Designing an antibody Fv against phosphoribosylpyrophosphate synthetase

This site on phosphoribosylpyrophosphate synthetase from Sphingobacteriaceae posed a mixed chemical problem, with acidic side chains lying among hydrophobic ones. Burying nonpolar surface is generally favorable, but stripping water from a charged group carries a cost that new interactions must repay.

Target sequence: METRHNYETADVALAKLQQMGYNIDYNIEFDEIYSNTEEYQIDYLYRYEGSSNPDDESTVYGISNPTNGKKGVFVVGNLSLIEGKKRDIILNLELKYKNKST

Starting Fv: VH: EVQLVQSGAEVKKPGSSVKVSCKASGYTFSNSYFSWVRQAPGQGLEWMGEIAPEDGITYYAQKFQGRVTITADESTSTAYMELSSLRSEDTAVYYCARDLGESRETIYWGQGTLVTVSS VL: NFMLTQPHSVSESPGKTVTISCTRSSGKIPFFSLQWYQQRPGSAPTTVIYRFFFRFSGVPDRFSGSIDSSSNSASLTISGLKTEDEADYYCQSLDSSVGNHVFGGGTKLTVL

Co-folded model of the target and the binder:
């Protein structure tokens, strides 16, 4: 399985993920992930790092829970702005995502 | 259900201060930022500032810098906005709003609090 | 710092389609986030569209959002207009360079 690191702006990434059935907004429903972290995985990671414009920096995650079939997105403007417990959870999911690349 | 319930209307004299509260329910309080937005009679929406309750980091519009203080109390799930040195131009409806933390989109709105500043 | 410019008013007949524009004055319109709010007279704003395209829960699918990068603008499109759609509409975006939210001036929609 390849690690997917796609360079897309947030609007393009969100449109693609919506078409693939990633319809839950985990920015709103993050408590579901927080409560059952072990059940969640990153399927897609879209990162856009504009050369000089912070307004264009974004990371969009496609996240699924294979246990219940739910799929959704988690969006940040600048990755360094994830703070607190959410940051630890997302970084752990990223580690698992990267480890699947081999 | 997410709810943002604001304190009641206030009548204030010029030169005084007002503190509006916004009690949040239906989600984990620290998972979101709070914005304060006001609307003068017949006018558009004007952003005043925002707080990230977990870390206490605040952002203020330059127009209000020095007069506005935004705070949050996690133990009561309540955000506050205090505006000092009130003038008649500060007569407006004041809204709190829940922003999505990491992406900071303003999504849920309180009912609004009318503050009238008159002599 | 940038401004978001909206037409002051638009009008259209019931059953027809209207488009409300939101143009960013400087820099590129954020591909990350732009919101649309509806405000009926005497009421608080409610969210219609967030992140350019996502309808908020309970919003009818006749509301949609779009981007035109060439004109540096976003648009709210309302098809099948109903009299209850008569309201003020605001766009909003984040200036992430300074952490400020920017609102458009608002558009009064009249359904005649």
């Amino acid at each position: 399985m390849e690690t997917r690191h796609n360079y897309e702006t947030a609007d393009v990434a969100l449109a693609k993920l919506q078409q693939m059935g990633y319809n839950i907004d985990y920015n709103i429903e993050f408590d579901e992930i927080y409560s059952n972290t072990e059940e969640y995985q990153i399927d897609y990671l879209y990162r856009y790092e504009g050369s000089s414009n912070p307004d264009d920096e974004s990371t969009v995650y496609g996240i699924s829970n294979p246990t219940n079939g739910k799929k959704g997105v988690f969006v940040v403007g600048n990755l360094s702005l994830i703070e607190g417990k959410k940051r630890d959870i997302i970084l752990n999911l990223e580690l698992k995502y990267k480890n699947k690349s081999t | 259900e997410v709810q943002l319930v604001q304190s009641g209307a206030e009548v204030k004299k010029p030169g005084s201060s007002v503190k509006v509260s916004c009690k949040a329910s239906g989600y984990t309080f620290s998972n979101s930022y709070f914005s304060w937005v006001r609307q003068a009679p017949g006018q558009g929406l004007e952003w005043m500032g925002e707080i990230a309750p977990e870390d206490g980091i605040t952002y203020y519009a330059q127009k209000f810098q020095g007069r506005v203080t935004i705070t949050a109390d996690e133990s009561t799930s309540t955000a506050y906005m205090e505006l000092s040195s009130l003038r008649s131009e500060d007569t407006a409806v004041y809204y709190c709003a829940r922003d999505l933390g990491e992406s900071r989109e303003t999504i849920y709105w309180g009912q609004g609090t009318l503050v009238t500043v008159s002599s | 710092n940038f401004m978001l410019t909206q037409p002051h008013s638009v009008s259209e007949s019931p059953g027809k389609t209207v488009t409300i524009s939101c143009t960013r004055s400087s820099g590129k319109i954020p591909f990350f986030s732009l919101q649309w709010y509806q405000q009926r007279p005497g009421s608080a704003p409610t969210t219609v569209i967030y992140r350019f395209f996502f309808r908020f829960s309970g919003v009818p699918d006749r509301f949609s959002g779009s981007i035109d990068s060439s004109s540096n603008s976003a648009s709210l499109t309302i098809s099948g207009l109903k009299t209850e759609d008569e309201a003020d509409y605001y766009c909003q975006s984040l200036d992430s360079s300074v952490g400020n939210h920017v609102f458009g001036g608002g558009t009064k929609l009249t359904v005649l």

Residues are numbered sequentially along each chain, not by an antibody scheme. Every structure here, and every gain, loss or tie, was computed rather than measured.

1. Heavy-chain E105I and light-chain F31G improved predicted binding over the starting design. The start could not be placed reliably on the target, whereas this variant could, with light-chain G31 making a backbone-to-backbone hydrogen bond to target D11. Glycine may have let CDR-L1 approach more closely, though heavy-chain I105, which had no stable contact, could have helped indirectly. The variant became the running best.

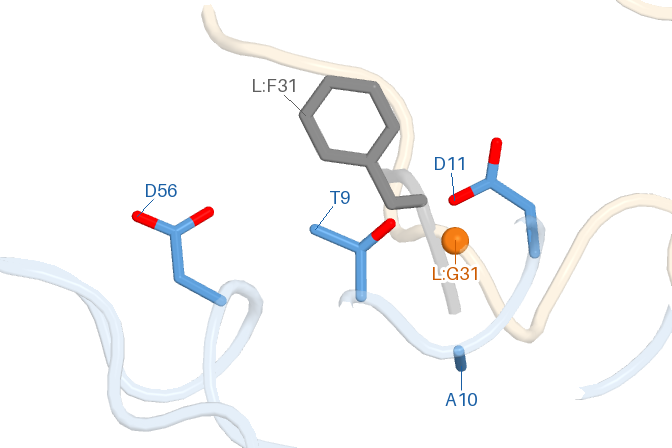
Light-chain F31G is shown with the old side chain in gray, the new residue in orange, and target T9, A10, D11 and D56 in blue. In every panel, a dashed line is a polar contact in that particular model; a bond that most other predictions lack is treated as absent in the text.

2. Once heavy-chain E54K and light-chain F53V and S96P were introduced, the predicted interaction weakened sharply. Light-chain F53 in CDR-L2 had rested against target helix residues L14, A15 and Q18, and light-chain S96 against target D55, while heavy-chain E54 had only grazed the target. No reliable placement remained. Valine may have been too small to cover the helix, but the swaps were not tested separately.

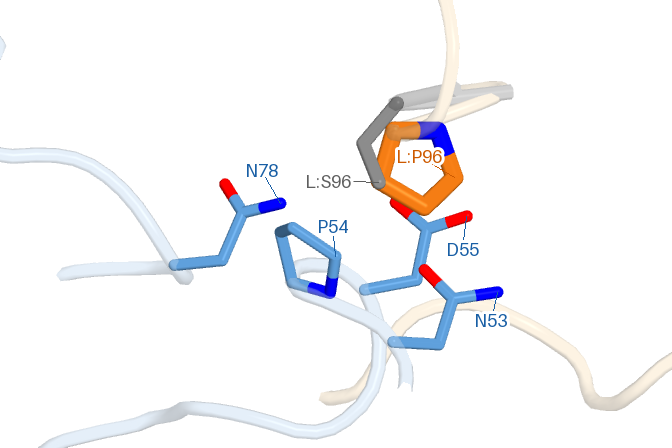
Light-chain S96P is overlaid on the earlier pose, near target N53, P54, D55 and N78.

3. With heavy-chain Y27H and light-chain F32N and S96K introduced, predicted affinity fell steeply, and the binding geometry became uncertain. Light-chain F32 had lain against target S58 and G77, and light-chain S96 against target D55. Heavy-chain Y27 had no lasting contact. Trading a broad ring for a small amide was one plausible cause, and the running best stood.

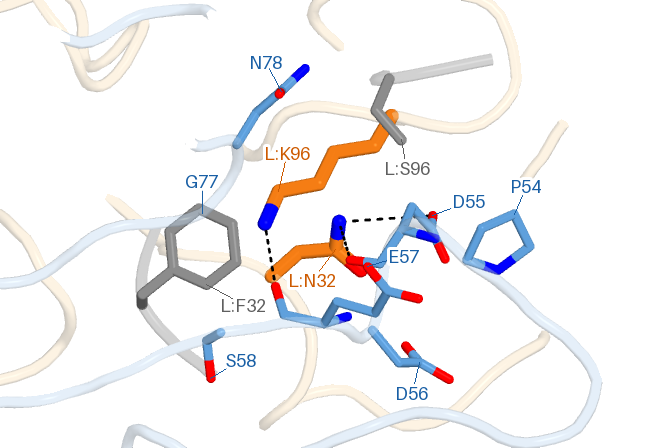
Light-chain S96K and F32N appear with target D55, D56, E57, S58 and G77.

4. Heavy-chain I57T and S103D with light-chain S96R were predicted to be a large improvement. In CDR-L3, where serine had touched target D55, arginine hydrogen-bonded to the backbone of target D55, D56 and E57, an acidic stretch that plausibly suited its positive charge. Heavy-chain T57 stayed clear, heavy-chain D103 only brushed target V75 and G77, and heavy-chain F29 gained contact with target Y34. No swap could be credited alone, and all three entered the running best.

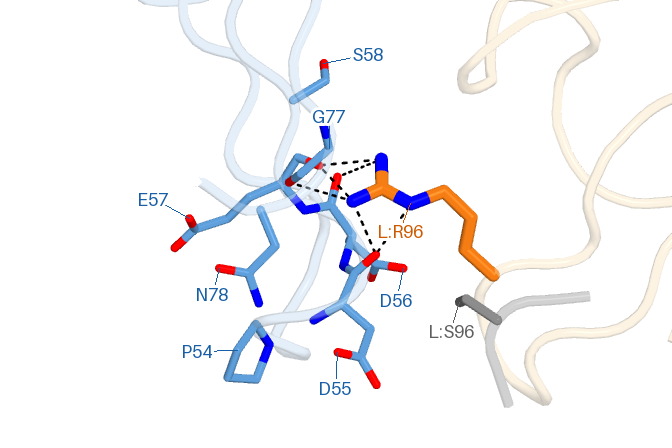
Light-chain S96R is shown beside target D55, D56 and E57.

5. What light-chain P30Y, F53S and F54L produced was much weaker predicted binding, with no dependable model of the complex. The proline had contacted target D11, while the two phenylalanines had together covered target L14, A15, Q18 and V73. Shrinking both probably uncovered this largely nonpolar patch, although the bulky tyrosine could also have interfered. The swaps were discarded.

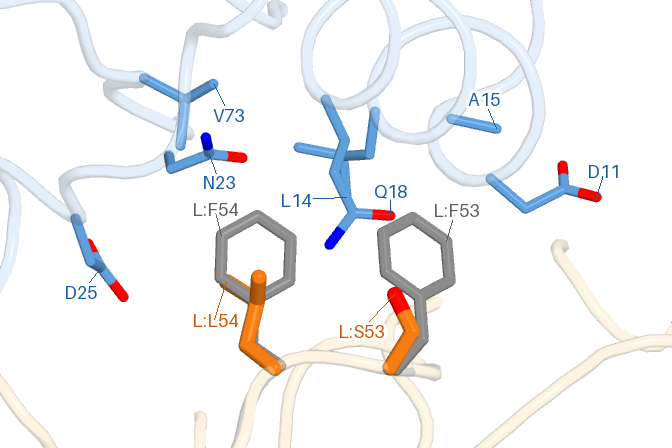
Light-chain F54L and F53S are overlaid on the earlier pose, near target L14, A15, Q18 and V73.

6. Against the running best, light-chain F32L, R51K and F52W were computed to be far worse. Light-chain R51 had formed a salt bridge with target D25, hydrogen-bonded to target N27 and lain against target L14 and V75. Lysine, lacking arginine's flat, many-donor head, managed only a hydrogen bond to the backbone of target V75. The leucine kept its predecessor's contacts, but the tryptophan lost target L14. The Fv also shifted, breaking the backbone bond between heavy-chain E102 and target G77.

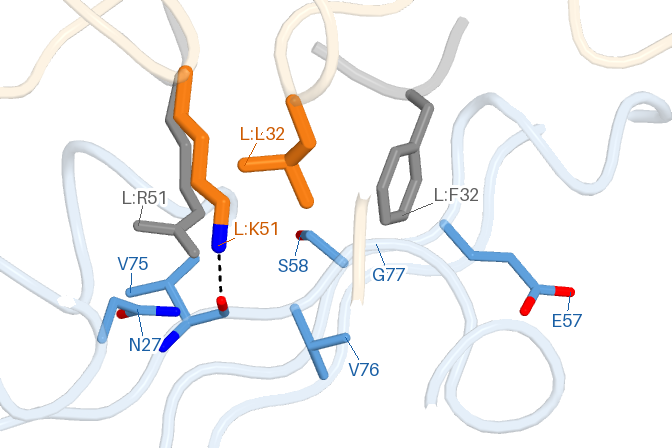
Light-chain F32L and R51K appear near target N27, S58, V75 and G77, with the old binder overlaid on the new pose.

7. Once heavy-chain T28N, N31E and E54H were introduced, the modelled interaction weakened. Histidine replaced a like-charge approach to target E83 with a hydrogen bond, which looked helpful. However, the hydrogen bond from heavy-chain T28 to target D31 vanished, heavy-chain E31 scarcely reached target K86, and contacts with target Y34 and Q18 were lost. The local repair apparently did not cover these losses, and the variant was dropped.

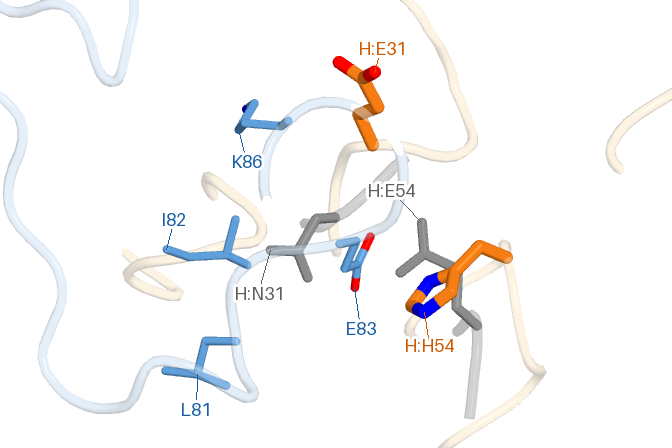
Heavy-chain E54H and N31E are shown with target L81, I82, E83 and K86.

8. With heavy-chain G101R and light-chain K28N introduced, predicted affinity held about steady. Unlike the glycine, the arginine engaged the target, forming a salt bridge with E83 and a hydrogen bond to the backbone of L81. Light-chain position 28 stayed unengaged. Heavy-chain E102 gained contact with target K86 but lost its bond to target N27, and heavy-chain F29 left target Y34. Gains and losses may have cancelled, and neither swap was kept.

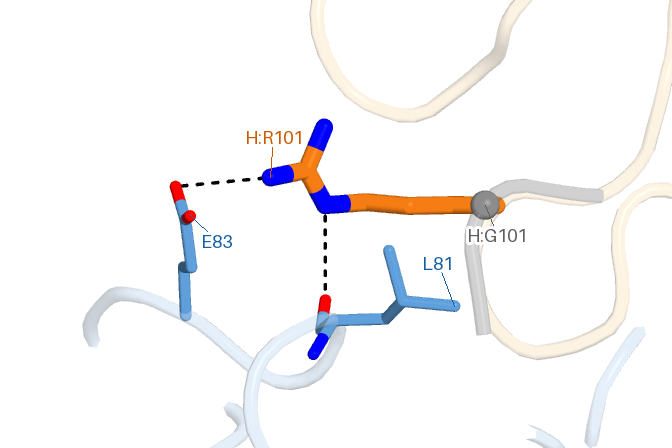
Heavy-chain G101R is shown with target L81 and E83.

9. Heavy-chain F29Q and D103I were a large predicted setback. The phenylalanine in CDR-H1 had nestled against target F30, Y34 and K86, whereas glutamine only skimmed target N27 and K86. Isoleucine added contact with target V75 and V76, but neighboring heavy-chain E102 lost its hold on target N27, F74 and V76. Either the missing ring or the disturbed CDR-H3 could have been responsible.

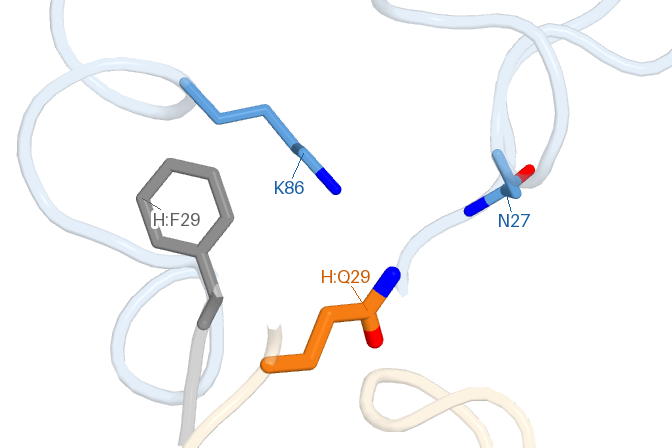
Heavy-chain F29Q appears near target N27 and K86, with the old binder overlaid on the new pose.

10. What heavy-chain D99L with light-chain P30G and R96S produced was tighter predicted binding. Proline had merely leaned on target D11, while glycine, which is flexible and has a backbone NH, made backbone hydrogen bonds with target A10 and D11. The restored serine bonded to target D56, so arginine's wider network was dispensable in this setting. Heavy-chain L99 made no stable contact, but heavy-chain L100 and D103 gained target N27 and V76, respectively. The three swaps went forward together as the running best.

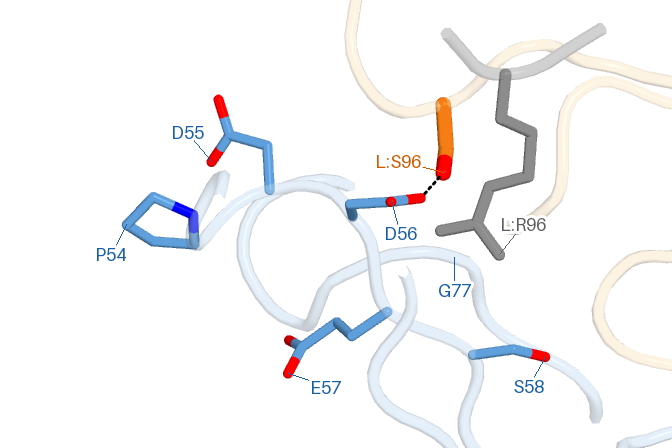
Light-chain R96S is shown beside target D55, D56 and E57.

11. Light-chain F52D and F53L were computed to be far worse than the running best, leaving no trustworthy placement. The two rings had covered target A10, D11, L14 and A15. Aspartate would both remove nonpolar surface and bring a negative charge near target D11, a likely penalty, though the leucine may have shared the blame.

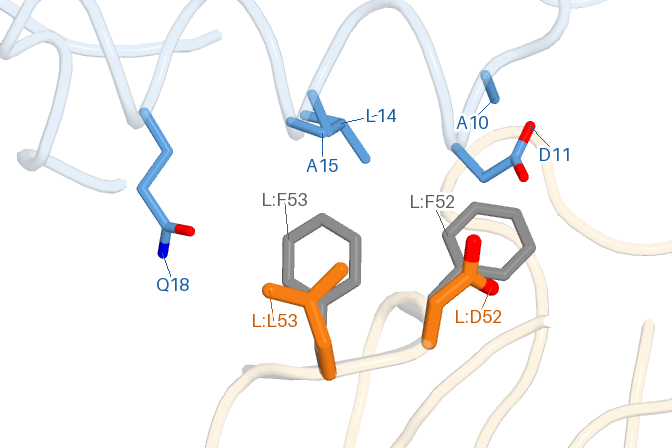
Light-chain F53L and F52D are overlaid on the earlier pose, near target A10, D11, L14 and A15.

12. Once heavy-chain F29L and light-chain Y50R and S96T were introduced, the predicted interaction weakened greatly. The framework tyrosine's hydrogen bond to target D25 became a salt bridge, but threonine lost serine's bond to target D56, and leucine lost a faint contact with target I28. Light-chain F32 also traded target Y48 and D56 for G77, and heavy-chain N31 released target L81. These scattered losses seemingly outweighed the new charge pair.

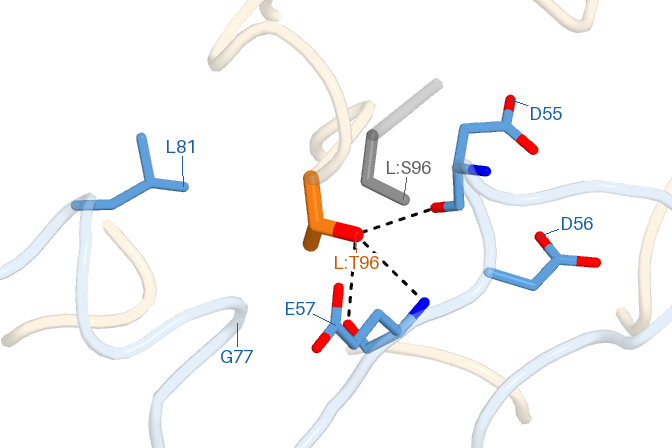
Light-chain S96T appears with target D55, D56 and E57.

13. With heavy-chain N31K and light-chain G30N and R51S introduced, expected affinity fell steeply, and no convincing complex emerged. Each swap replaced a hydrogen-bonding residue: the asparagine had bound the backbone of target L81, the glycine that of target A10 and D11, and the arginine target D25 and N27. Serine could not replace the arginine's salt bridge, but its share of the damage was not isolated.

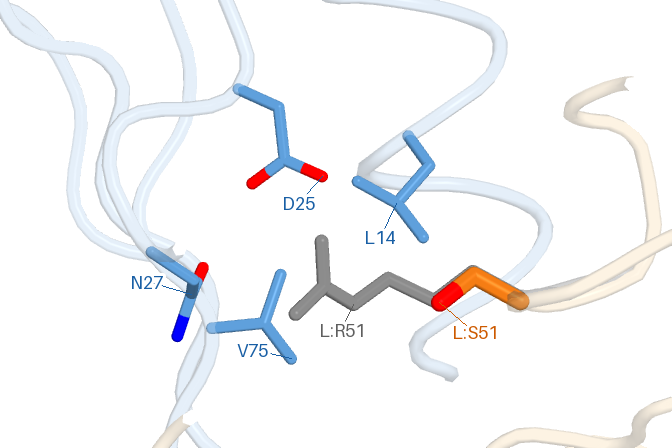
Light-chain R51S is overlaid on the earlier pose, near target L14, D25, N27 and V75.

14. Heavy-chain E102T with light-chain K28V and F53Y was a predicted setback. Threonine still reached target G77 and I82, but lacked glutamate's salt bridge to target K86 and its contact with target F74 and V76. Valine hardly reached target T9 and Y48, where lysine had rested. Tyrosine preserved the ring's contacts and added a hydrogen bond to the backbone of target D11, so the two shortened side chains were the likelier culprits. None of the swaps was kept.

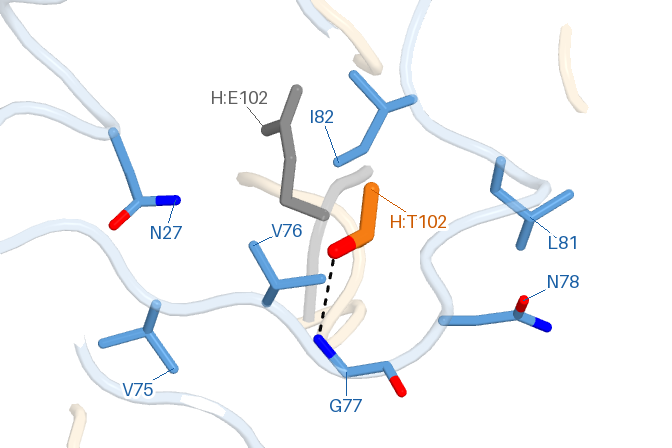
Heavy-chain E102T is shown with target V75, V76, G77 and I82.

15. What heavy-chain F29W and G101M with light-chain G30Q produced was much weaker modelled binding. Where their predecessors had made only glancing contact, tryptophan spread over target F30, Y34, E83 and K86, and methionine settled on target L81. Glutamine, however, touched target T9 and D11 without glycine's backbone bonds. The Fv shifted, and heavy-chain N31 lost its bond to target L81. Added bulk apparently could not substitute for a close backbone fit.

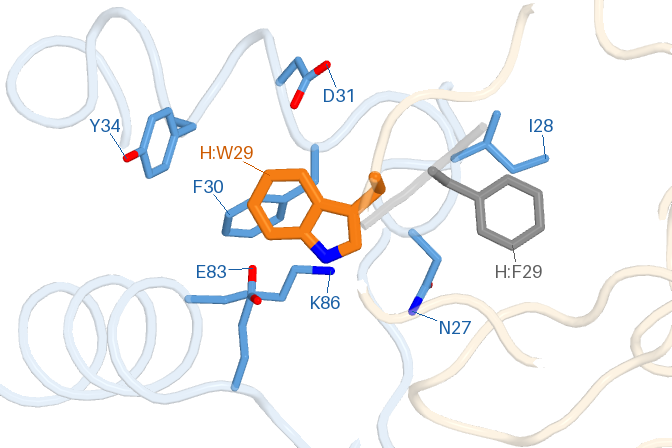
Heavy-chain F29W appears with target F30, Y34, E83 and K86.

16. Against the running best, light-chain F52H and F53L were computed to be far worse. Histidine still met target A10 and D11, and leucine still met target A15, but both lost target L14, which each phenylalanine had covered. Contacts with target I82 and D56 also slipped elsewhere. Together with variant 11, this suggested that the phenylalanine pair mattered for burying target L14, although neither variant separated the two positions.

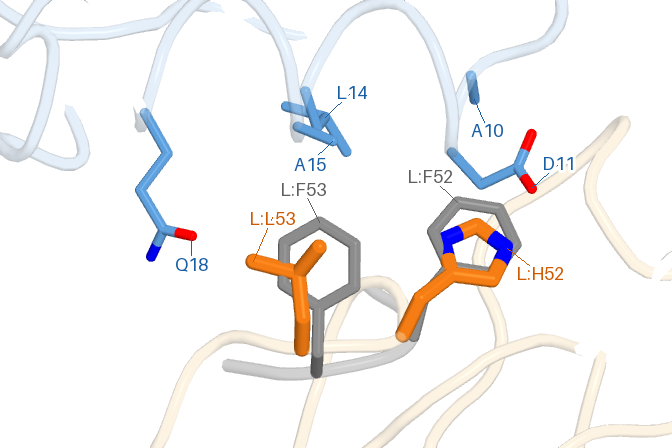
Light-chain F52H and F53L are shown with target A10, D11, L14, A15 and Q18.

The overall best was variant 10, predicted to bind far better than the start. It carried heavy-chain I57T, D99L, S103D and E105I and light-chain P30G and F31G, with light-chain position 96 back at serine.

Final Fv: VH: EVQLVQSGAEVKKPGSSVKVSCKASGYTFSNSYFSWVRQAPGQGLEWMGEIAPEDGTTYYAQKFQGRVTITADESTSTAYMELSSLRSEDTAVYYCARLLGEDRITIYWGQGTLVTVSS VL: NFMLTQPHSVSESPGKTVTISCTRSSGKIGGFSLQWYQQRPGSAPTTVIYRFFFRFSGVPDRFSGSIDSSSNSASLTISGLKTEDEADYYCQSLDSSVGNHVFGGGTKLTVL

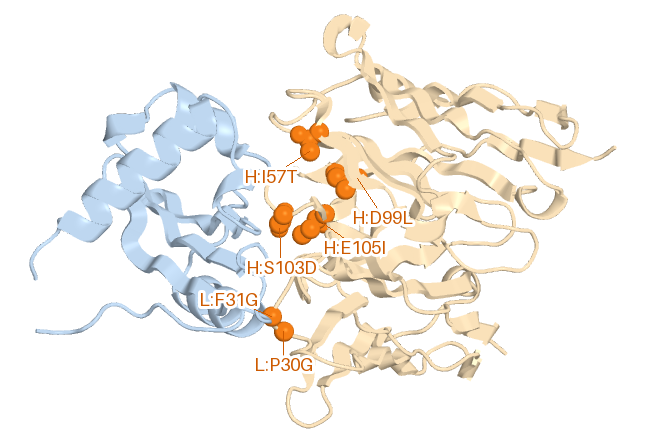
The whole final complex is shown with the target in pale blue, the binder in pale orange and side chains that differ from the start as orange spheres.

Because the swaps came in groups, the target's preferences at single positions remain inferences. On the light chain, the predictions favored aromatic rings at 52 to 54 around target L14, arginine at 51 for target D25 and N27, and tyrosine at 50. They also favored light-chain glycines at 30 and 31 beside target A10 and D11, and phenylalanine at 32 against target Y48 and D56 to S58. Both serine and arginine at light-chain 96 appeared in improved variants, facing the target's acidic loop.

On the heavy chain, the predictions favored glutamate at 102, long enough to lie along target F74, V76 and I82 while pairing with target K86, and asparagine at 31 for the backbone of target L81. They disfavored variants that made the CDR-L2 rings smaller or charged, replaced light-chain R51, or enlarged light-chain G30, as well as those that gained a new salt bridge or extra packing at the expense of established hydrogen bonds.